Q: What is the target, and where does the binder sit on it?

A: It is a bacterial helix-turn-helix transcriptional regulator. The site spans helices, strands and loops, and mixes charged side chains, many of them arginines, with hydrophobic patches.

Q: The target's sequence is: MVHNSNFCPDFHKAVELIGRRWSGAILREMLAGASRFTEIRSAIPEISDRMLSERLKELEAAGIVTRRVYAETPVRVEYLLTTKGGALEKVVTAIGEWAEEWCGGSPAKKDPAAAAPPPSLRSG

The starting design, a 64-residue minibinder, is: SRSLIARYDEDALMLLYAIYLSRRAGGDDDDDDDDEDDEEILSQLGITEEQFEELIEQYEEALS

Predicted structure:
């Protein structure tokens, strides 16, 4: 099949993965250092335990998160970001910055009529 | 008398209970749910299906 459009299946798959309900919030908490089920659960008050477990399974299946079981007494469980998962930091940060400017209140901080496009990162 | 609950820390217990609730809520058409993933989690935690059922009974009793 010849692709004559700008559709990118890899981009679509990435958006469908991180755009599942609660997945972005979970990733954001894990990028901030959360690794325990109870820790993540407490940081997202509206998520249910069932939903958190299901989202973590999906993220693990996608290679973004790994479950670590410490065979101690008692047995402990942690969830850690893989290298692939950690690479999402820039994506999650950009979403958060966009949301802060456009979803969190007045857009007065950006004047679209007077503003040039966002500055390139020549030096920054 | 011997509690399966004591074998697991709070995070592991909440994960196990969340799996139980997911199984109950999964409905009749588990076509998108992968039971093999749940079985893998239980295996990694060192618990058989029979022990899991007993653990859930103990955990629900402790919650009541």
């Amino acid at each position: 099949m010849v692709h004559n459009s700008n559709f990118c299946p890899d981009f679509h798959k990435a958006v469908e993965l991180i755009g599942r309900r609660w997945s972005g919030a979970i990733l954001r908490e894990m990028l901030a250092g959360a690794s325990r089920f109870t820790e993540i659960r407490s940081a997202i008050p509206e998520i249910s335990d069932r939903m958190l477990s299901e989202r973590l399974k999906e993220l693990e299946a996608a290679g973004i998160v790994t479950r670590r079981v410490y065979a101690e007494t008692p047995v402990r469980v942690e969830y850690l970001l893989t290298t692939k998962g950690g690479a999402l930091e820039k994506v999650v940060t950009a979403i958060g910055e966009w949301a802060e400017e456009w979803c969190g209140g007045s857009p007065a901080k950006k004047d679209p009529a007077a503003a040039a496009p966002p500055p390139s990162l020549r030096s920054g | 008398s011997r509690s399966l609950i004591a074998r697991y820390d709070e995070d592991a217990l909440m994960l196990l209970y969340a799996i139980y609730l997911s199984r109950r809520a999964g409905g009749d058409d588990d076509d998108d749910d992968d039971d093999e993933d749940d079985e893998e989690i239980l295996s990694q935690l060192g618990i058989t299906e029979e022990q899991f059922e007993e653990l859930i009974e103990q955990y629900e009793e402790a919650l009541s």

How do the two meet?

A: A loop near the binder's N-terminus pairs backbone to backbone with target Val75. The binder's first helix runs from target Phe37 and Thr38 toward Arg50, and its second lies against target Lys57, Arg67 and Val69. All structures and binding changes here are computed predictions, not measurements.

Q: How does the D34S/D37R variant bind compared with the starting design?

A: It is predicted to bind more tightly, so both edits carry forward. Both binder aspartates only graze target Lys57. The new Arg37 rests against that lysine, while Ser34 brushes it and target Glu54. Arginine's longer chain may supply useful packing, though either edit could be responsible.

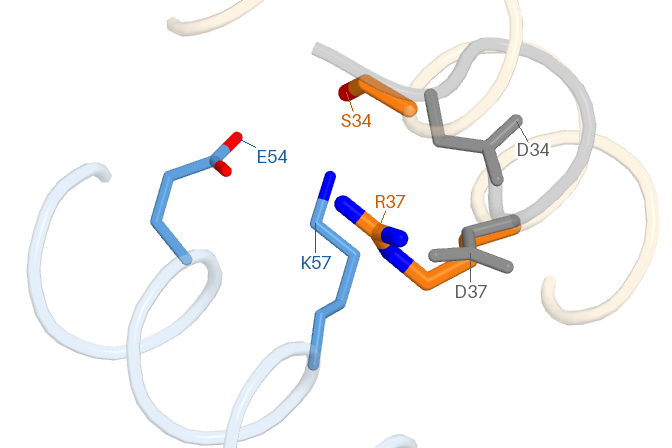
D34S/D37R beside target Glu54 and Lys57, with old side chains in gray, new ones in orange and target residues in blue. Only one of the repeated predictions is pictured each time, with dashes for its possible hydrogen bonds; the description keeps to bonds found in a majority of the models.

Q: What happens to binding with Y8L/E10I?

A: Predicted binding gets far weaker. Binder Tyr8 lies against target Val75, and binder Glu10 against target Thr38. With both replaced, the binder cannot be placed reliably, so there are no new contacts to explain the loss.

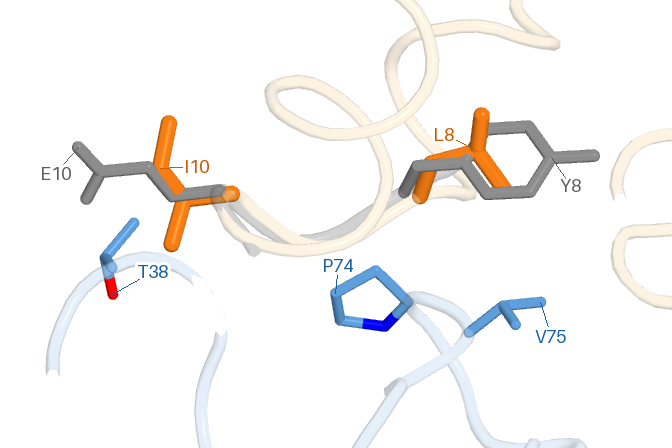
Y8L/E10I near target Thr38, Pro74 and Val75.

Q: Would R37P/L45I strengthen the binder's grip?

A: No, the modelled grip weakens greatly. Binder Pro37 keeps little of the arginine's contact with target Lys57, and binder residue 45 moves from target Val69 to Val77. Proline also lacks a backbone amide hydrogen and may disturb the second helix.

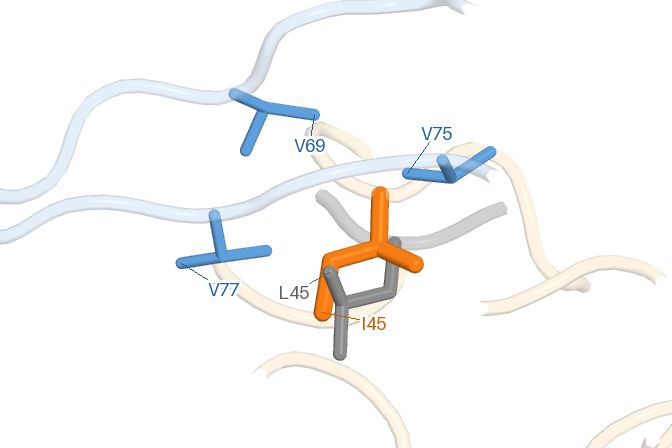
L45I with target Val69, Val75 and Val77.

Q: After E36A/E57R, how well does the binder bind?

A: About as well as before, by prediction, and the edits are not kept. Neither binder position has a lasting contact with the target before or after, which may be why changing their charge matters so little.

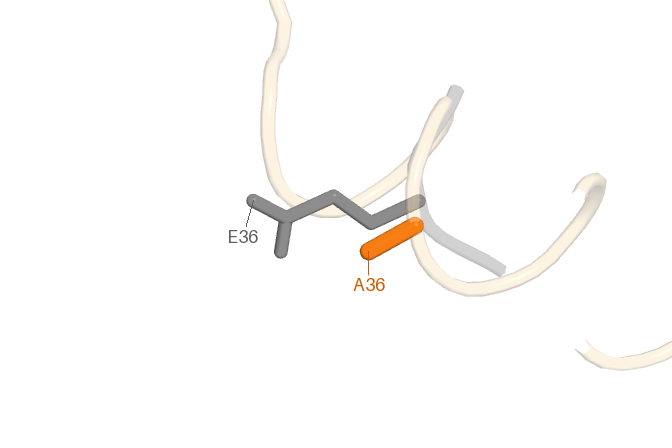
The E36A edit on the binder.

Q: Tell me plainly whether A18I/I41K helps or harms binding.

A: It harms predicted binding badly, leaving no dependable placement. In the best design so far, binder Ala18 sits against target Asp49, and binder Ile41 against target Lys57 and Arg67. Isoleucine may crowd the first spot, and lysine may be repelled at the second.

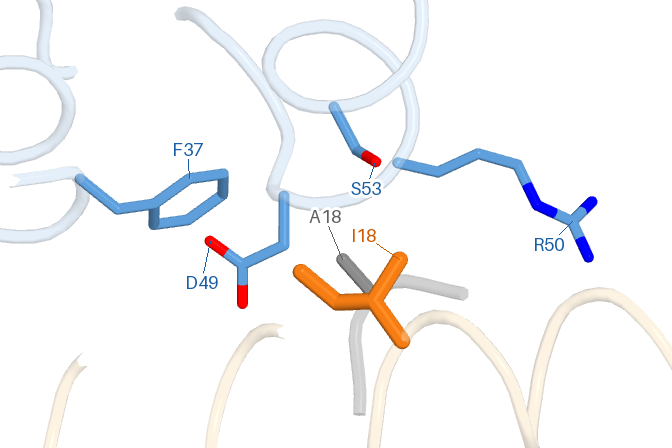
A18I among target Phe37, Asp49, Arg50 and Ser53.

Q: How does the R37D/I41T variant compare with the best design so far?

A: It is expected to bind more weakly. Binder Asp37 still contacts target Lys57. Binder Thr41 touches and hydrogen-bonds to target Arg67 but loses the isoleucine's packing against that lysine, while binder Gln44 gains contact with target Val69. The new hydrogen bond may not repay the lost hydrophobic surface, although the two edits are not separated.

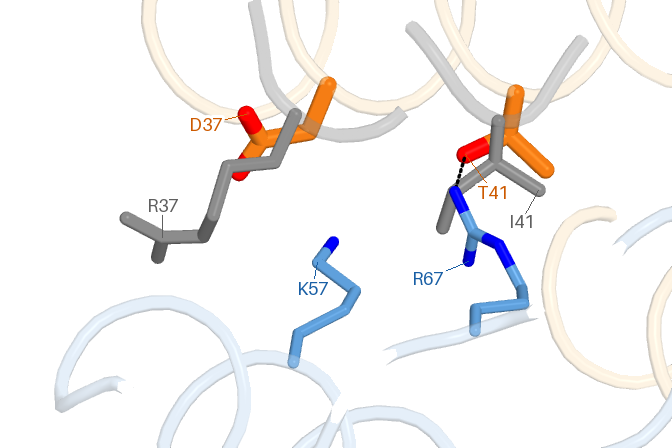
R37D/I41T beside target Lys57 and Arg67.

Q: What does D9Y/I19T do to binding?

A: Computed binding falls sharply. Binder Asp9 nestles against target Pro74 and Arg76 and makes a backbone hydrogen bond with target Val75, whereas binder Ile19 only skims target Ser53. A bulky tyrosine might upset the loop pairing, but the variant's placement is too uncertain to tell.

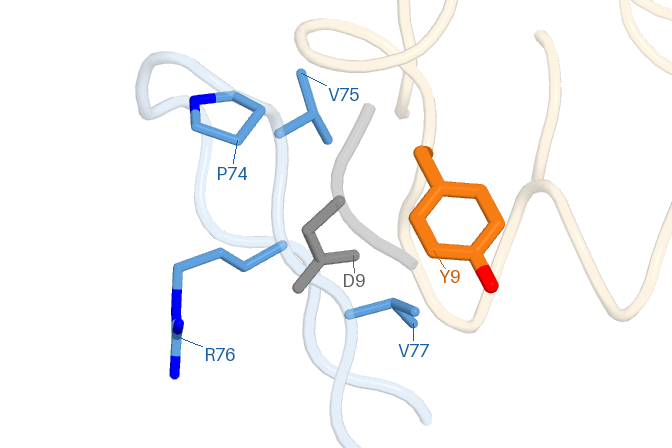
D9Y overlaid on the earlier design's pose, with target Pro74, Val75, Arg76 and Val77.

Q: Would M14A/R37M tighten the hold on the target?

A: Yes, it strengthens predicted binding, and both edits join Ser34 in the best design so far. Binder Met37 reaches beyond target Lys57 to Glu60 and Ala61, plausibly because a flexible, uncharged chain suits their nonpolar parts. Binder Ala14 keeps contact with target Phe37 but gives up Thr38. Binder Leu15 also gains target Val77 and Tyr79, while binder Asp11 loses a hydrogen bond to the backbone of target Phe37. Neither edit can take the credit alone.

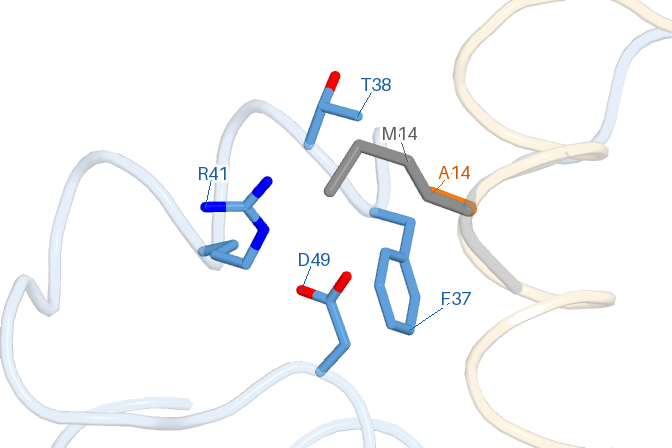
M14A with target Phe37, Thr38, Arg41 and Asp49.

Q: How well does it bind after A12L/A14F?

A: Far less well, the prediction says, with no trustworthy bound arrangement. Binder Ala12 lightly touches target Val75 and Val77, and binder Ala14 meets target Phe37. Two much larger side chains may push the first helix off this surface.

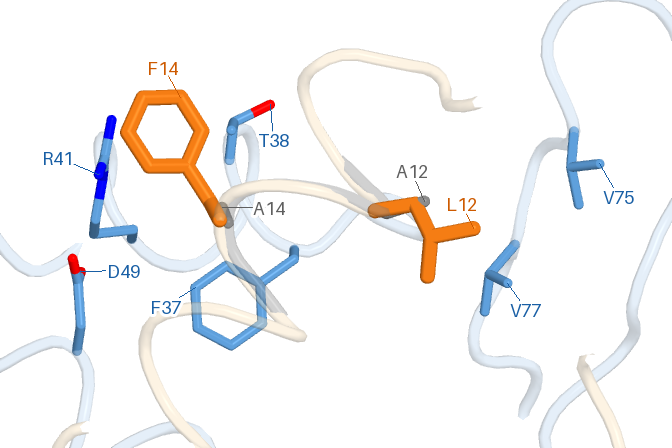
A12L/A14F near target Phe37, Thr38, Val75 and Val77.

Q: Does A18G/Q44E help or harm?

A: It helps predicted binding, and both edits are kept. Where binder Ala18 leans on target Asp49, Gly18 makes a backbone hydrogen bond to target Ser53. Binder Glu44 turns the glutamine's hydrogen bond with target Arg67 into a salt bridge and stays against target Val69. Binder Leu21 and Ser22 also gain packing against target Arg50 and Glu54, respectively. Both a closer approach of the helix and the charge pairing may contribute.

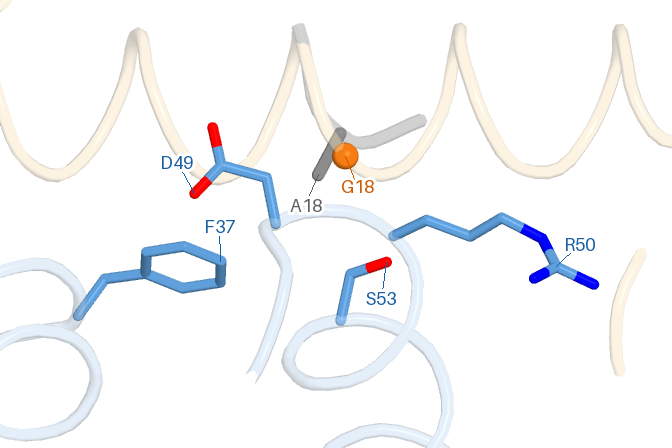
A18G among target Phe37, Asp49, Arg50 and Ser53.

Q: Describe how the A12V/L15M variant binds relative to the best design so far.

A: Its modelled binding is weaker. Binder Val12 gains firmer contact, with target Arg76 and Val77, but binder Met15 loses that valine while keeping target Phe37 and Tyr79. Binder Asp9 trades packing against target Arg76 for a salt bridge with target Arg36, and the bond from binder Gly18 to target Ser53 disappears.

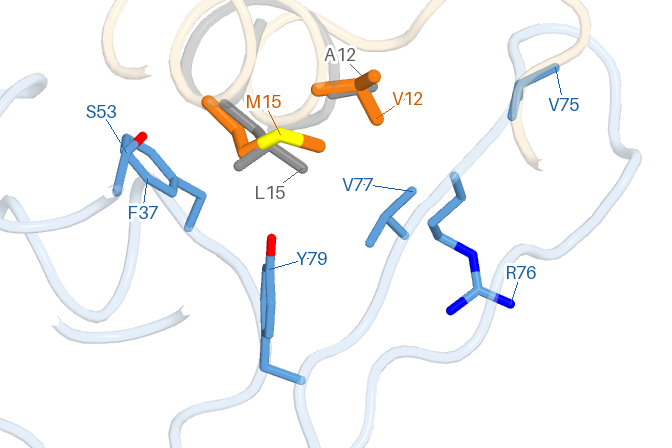
A12V/L15M with target Phe37, Arg76, Val77 and Tyr79.

Q: What happens if we go with A12V/D33E?

A: Predicted binding gets weaker. Binder residue 33 makes no stable contact in either form. Binder Val12 again meets target Arg76 and Val77, while binder Leu15 loses target Val77 and binder Gly18 loses its bond to target Ser53. These losses occur in both Val12 variants, suggesting that the valine displaces better contacts.

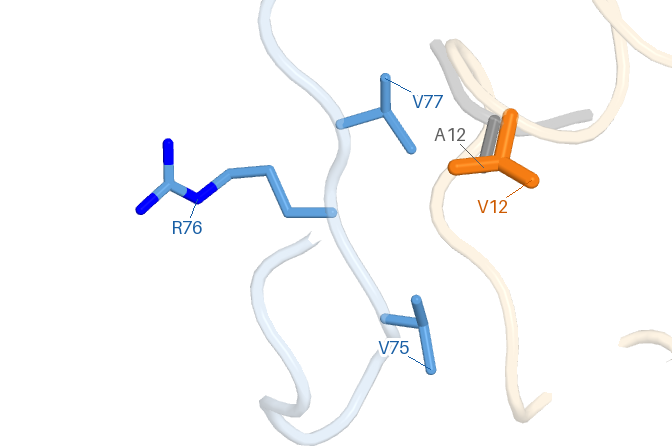
A12V beside target Val75, Arg76 and Val77.

Q: Would R7P/E44K strengthen the grip?

A: No, the computed grip is much weaker, and the binder shifts. Binder Pro7 loses the backbone hydrogen bond to target Val75, and binder Asp9 lets go of the same loop. Binder Lys44 loses target Arg67 and Val69, perhaps through charge repulsion. New contacts from binder Glu10 to target Arg41 and from binder Asp11 to target Phe37 do not compensate.

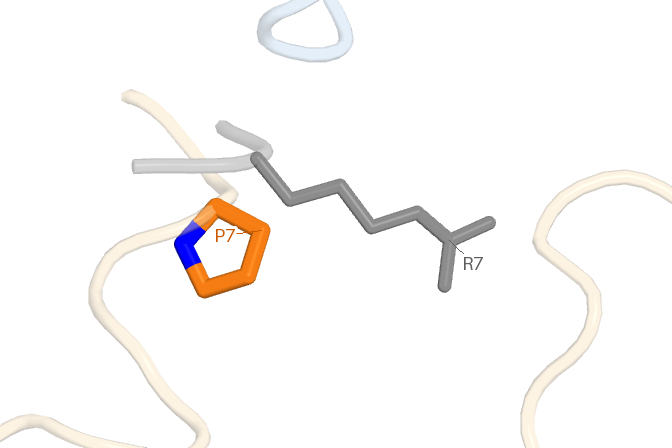
The R7P edit on the binder.

Q: After L15E/S64Q, how well does it bind?

A: Much less well, according to the prediction. Binder Glu15 gains a salt bridge with target Arg67 and a hydrogen bond to target Tyr79, but loses target Val77. Binder Asp9, Gly18 and Met37 lose their links to target Pro74, Ser53 and Ala61, respectively. Binder residue 64 has no lasting contact either way, so the likelier cost is putting a charge into a hydrophobic patch.

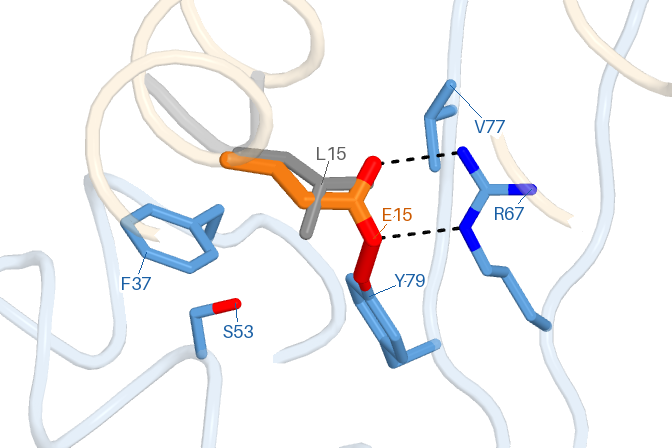
L15E among target Phe37, Arg67, Val77 and Tyr79.

Q: Plainly, does E10L/D11E help or harm?

A: It does great harm to predicted binding. Binder Glu10 and Asp11 each form a salt bridge with target Arg36, and both bridges vanish. Binder Leu10 hardly reaches target Thr38, though binder Glu11 still hydrogen-bonds to it. Binder Ala12 replaces Leu15 against target Val77, and binder Gly18 loses target Ser53. Since Glu11 keeps the charge but not the bridge, side-chain length may matter here.

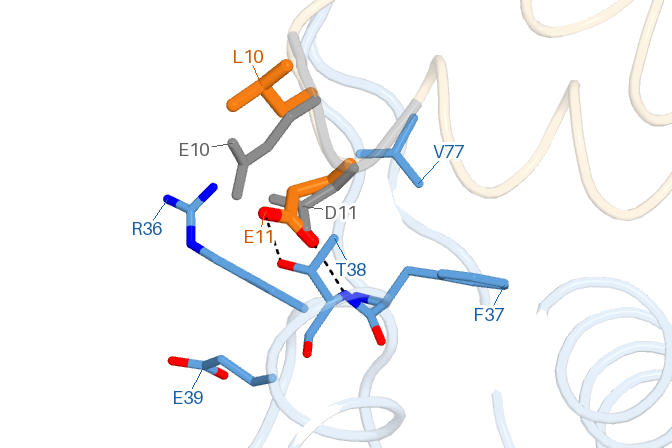
E10L/D11E near target Arg36, Phe37 and Thr38.

Q: How does the D9Y/G18Y variant bind compared with the best design so far?

A: It is predicted to bind far more weakly, and no reliable complex emerges. Binder Asp9 and Gly18 both hydrogen-bond through their backbones, to target Val75 and Ser53 respectively. Such close approaches may leave no room for aromatic rings.

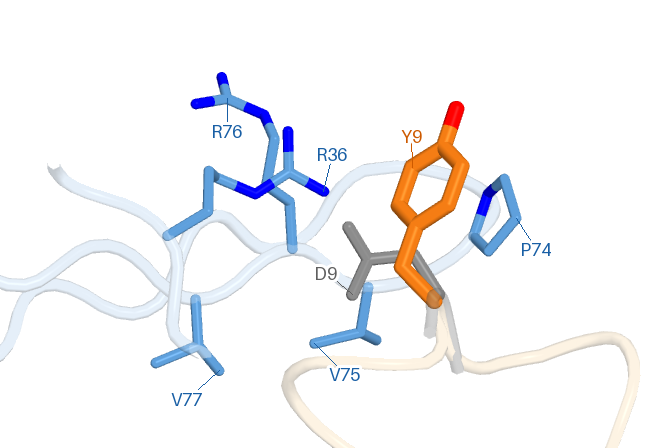
D9Y with target Arg36, Pro74, Val75 and Arg76.

Q: What becomes of binding with A6V/D11K?

A: Modelled binding drops steeply, and the binder's position is unresolved. Binder Ala6 only grazes target Pro74, whereas binder Asp11 bonds with target Arg36 and Thr38. Reversing the charge beside that arginine is the more plausible cause, though it is not isolated.

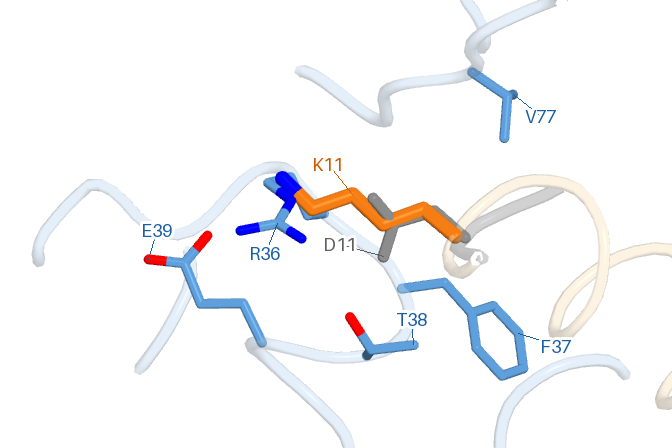
D11K overlaid on the earlier design's pose, with target Arg36, Phe37 and Thr38.

Q: Which design is best overall?

A: The one carrying M14A/A18G/D34S/D37M/Q44E relative to the start. It is predicted to bind far better than the starting design, with a confidently modelled interface.

Its sequence is: SRSLIARYDEDALALLYGIYLSRRAGGDDDDDDSDEMDEEILSELGITEEQFEELIEQYEEALS

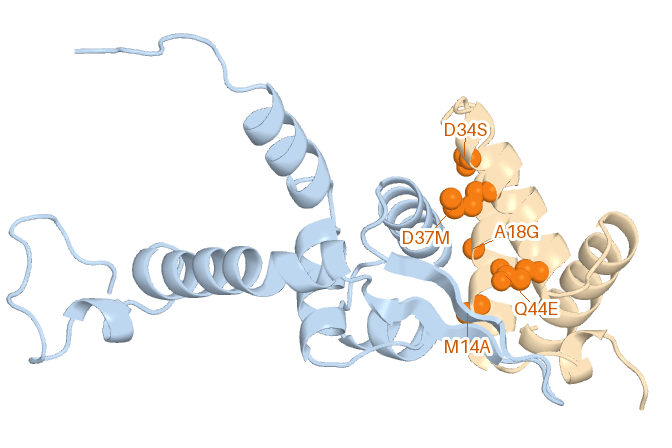
The whole final complex, with the target in pale blue, the binder in pale orange and side chains that differ from the start as orange spheres.

Q: What does this target want from a binder?

A: The predictions favor a binder loop, Arg7 to Asp9, that pairs its backbone with target Val75, followed by acidic Glu10 and Asp11 facing target Arg36 and Thr38. Along the binder's first helix they favor small residues, Ala12, Ala14 and Gly18, around a hydrophobic Leu15 that covers target Phe37, Val77 and Tyr79. Binder Leu21, Ser22 and Ala25 extend the interface to target Arg50 and Glu54.

On the second helix, they favor nonpolar Met37, Ile41 and Leu45 against target Lys57, Ala61, Arg67 and Val69. Polar partners complete the fit: binder Ser34 and Asp38 for target Lys57, and binder Glu44 for target Arg67.

They disfavor extra bulk at binder positions 9, 12, 14 and 18, lysine at 11, 41 or 44, glutamate at 15, proline at 7 or 37, and replacing Tyr8 and Glu10 with aliphatic residues. Because the edits come in pairs, each of these single-position preferences is an inference.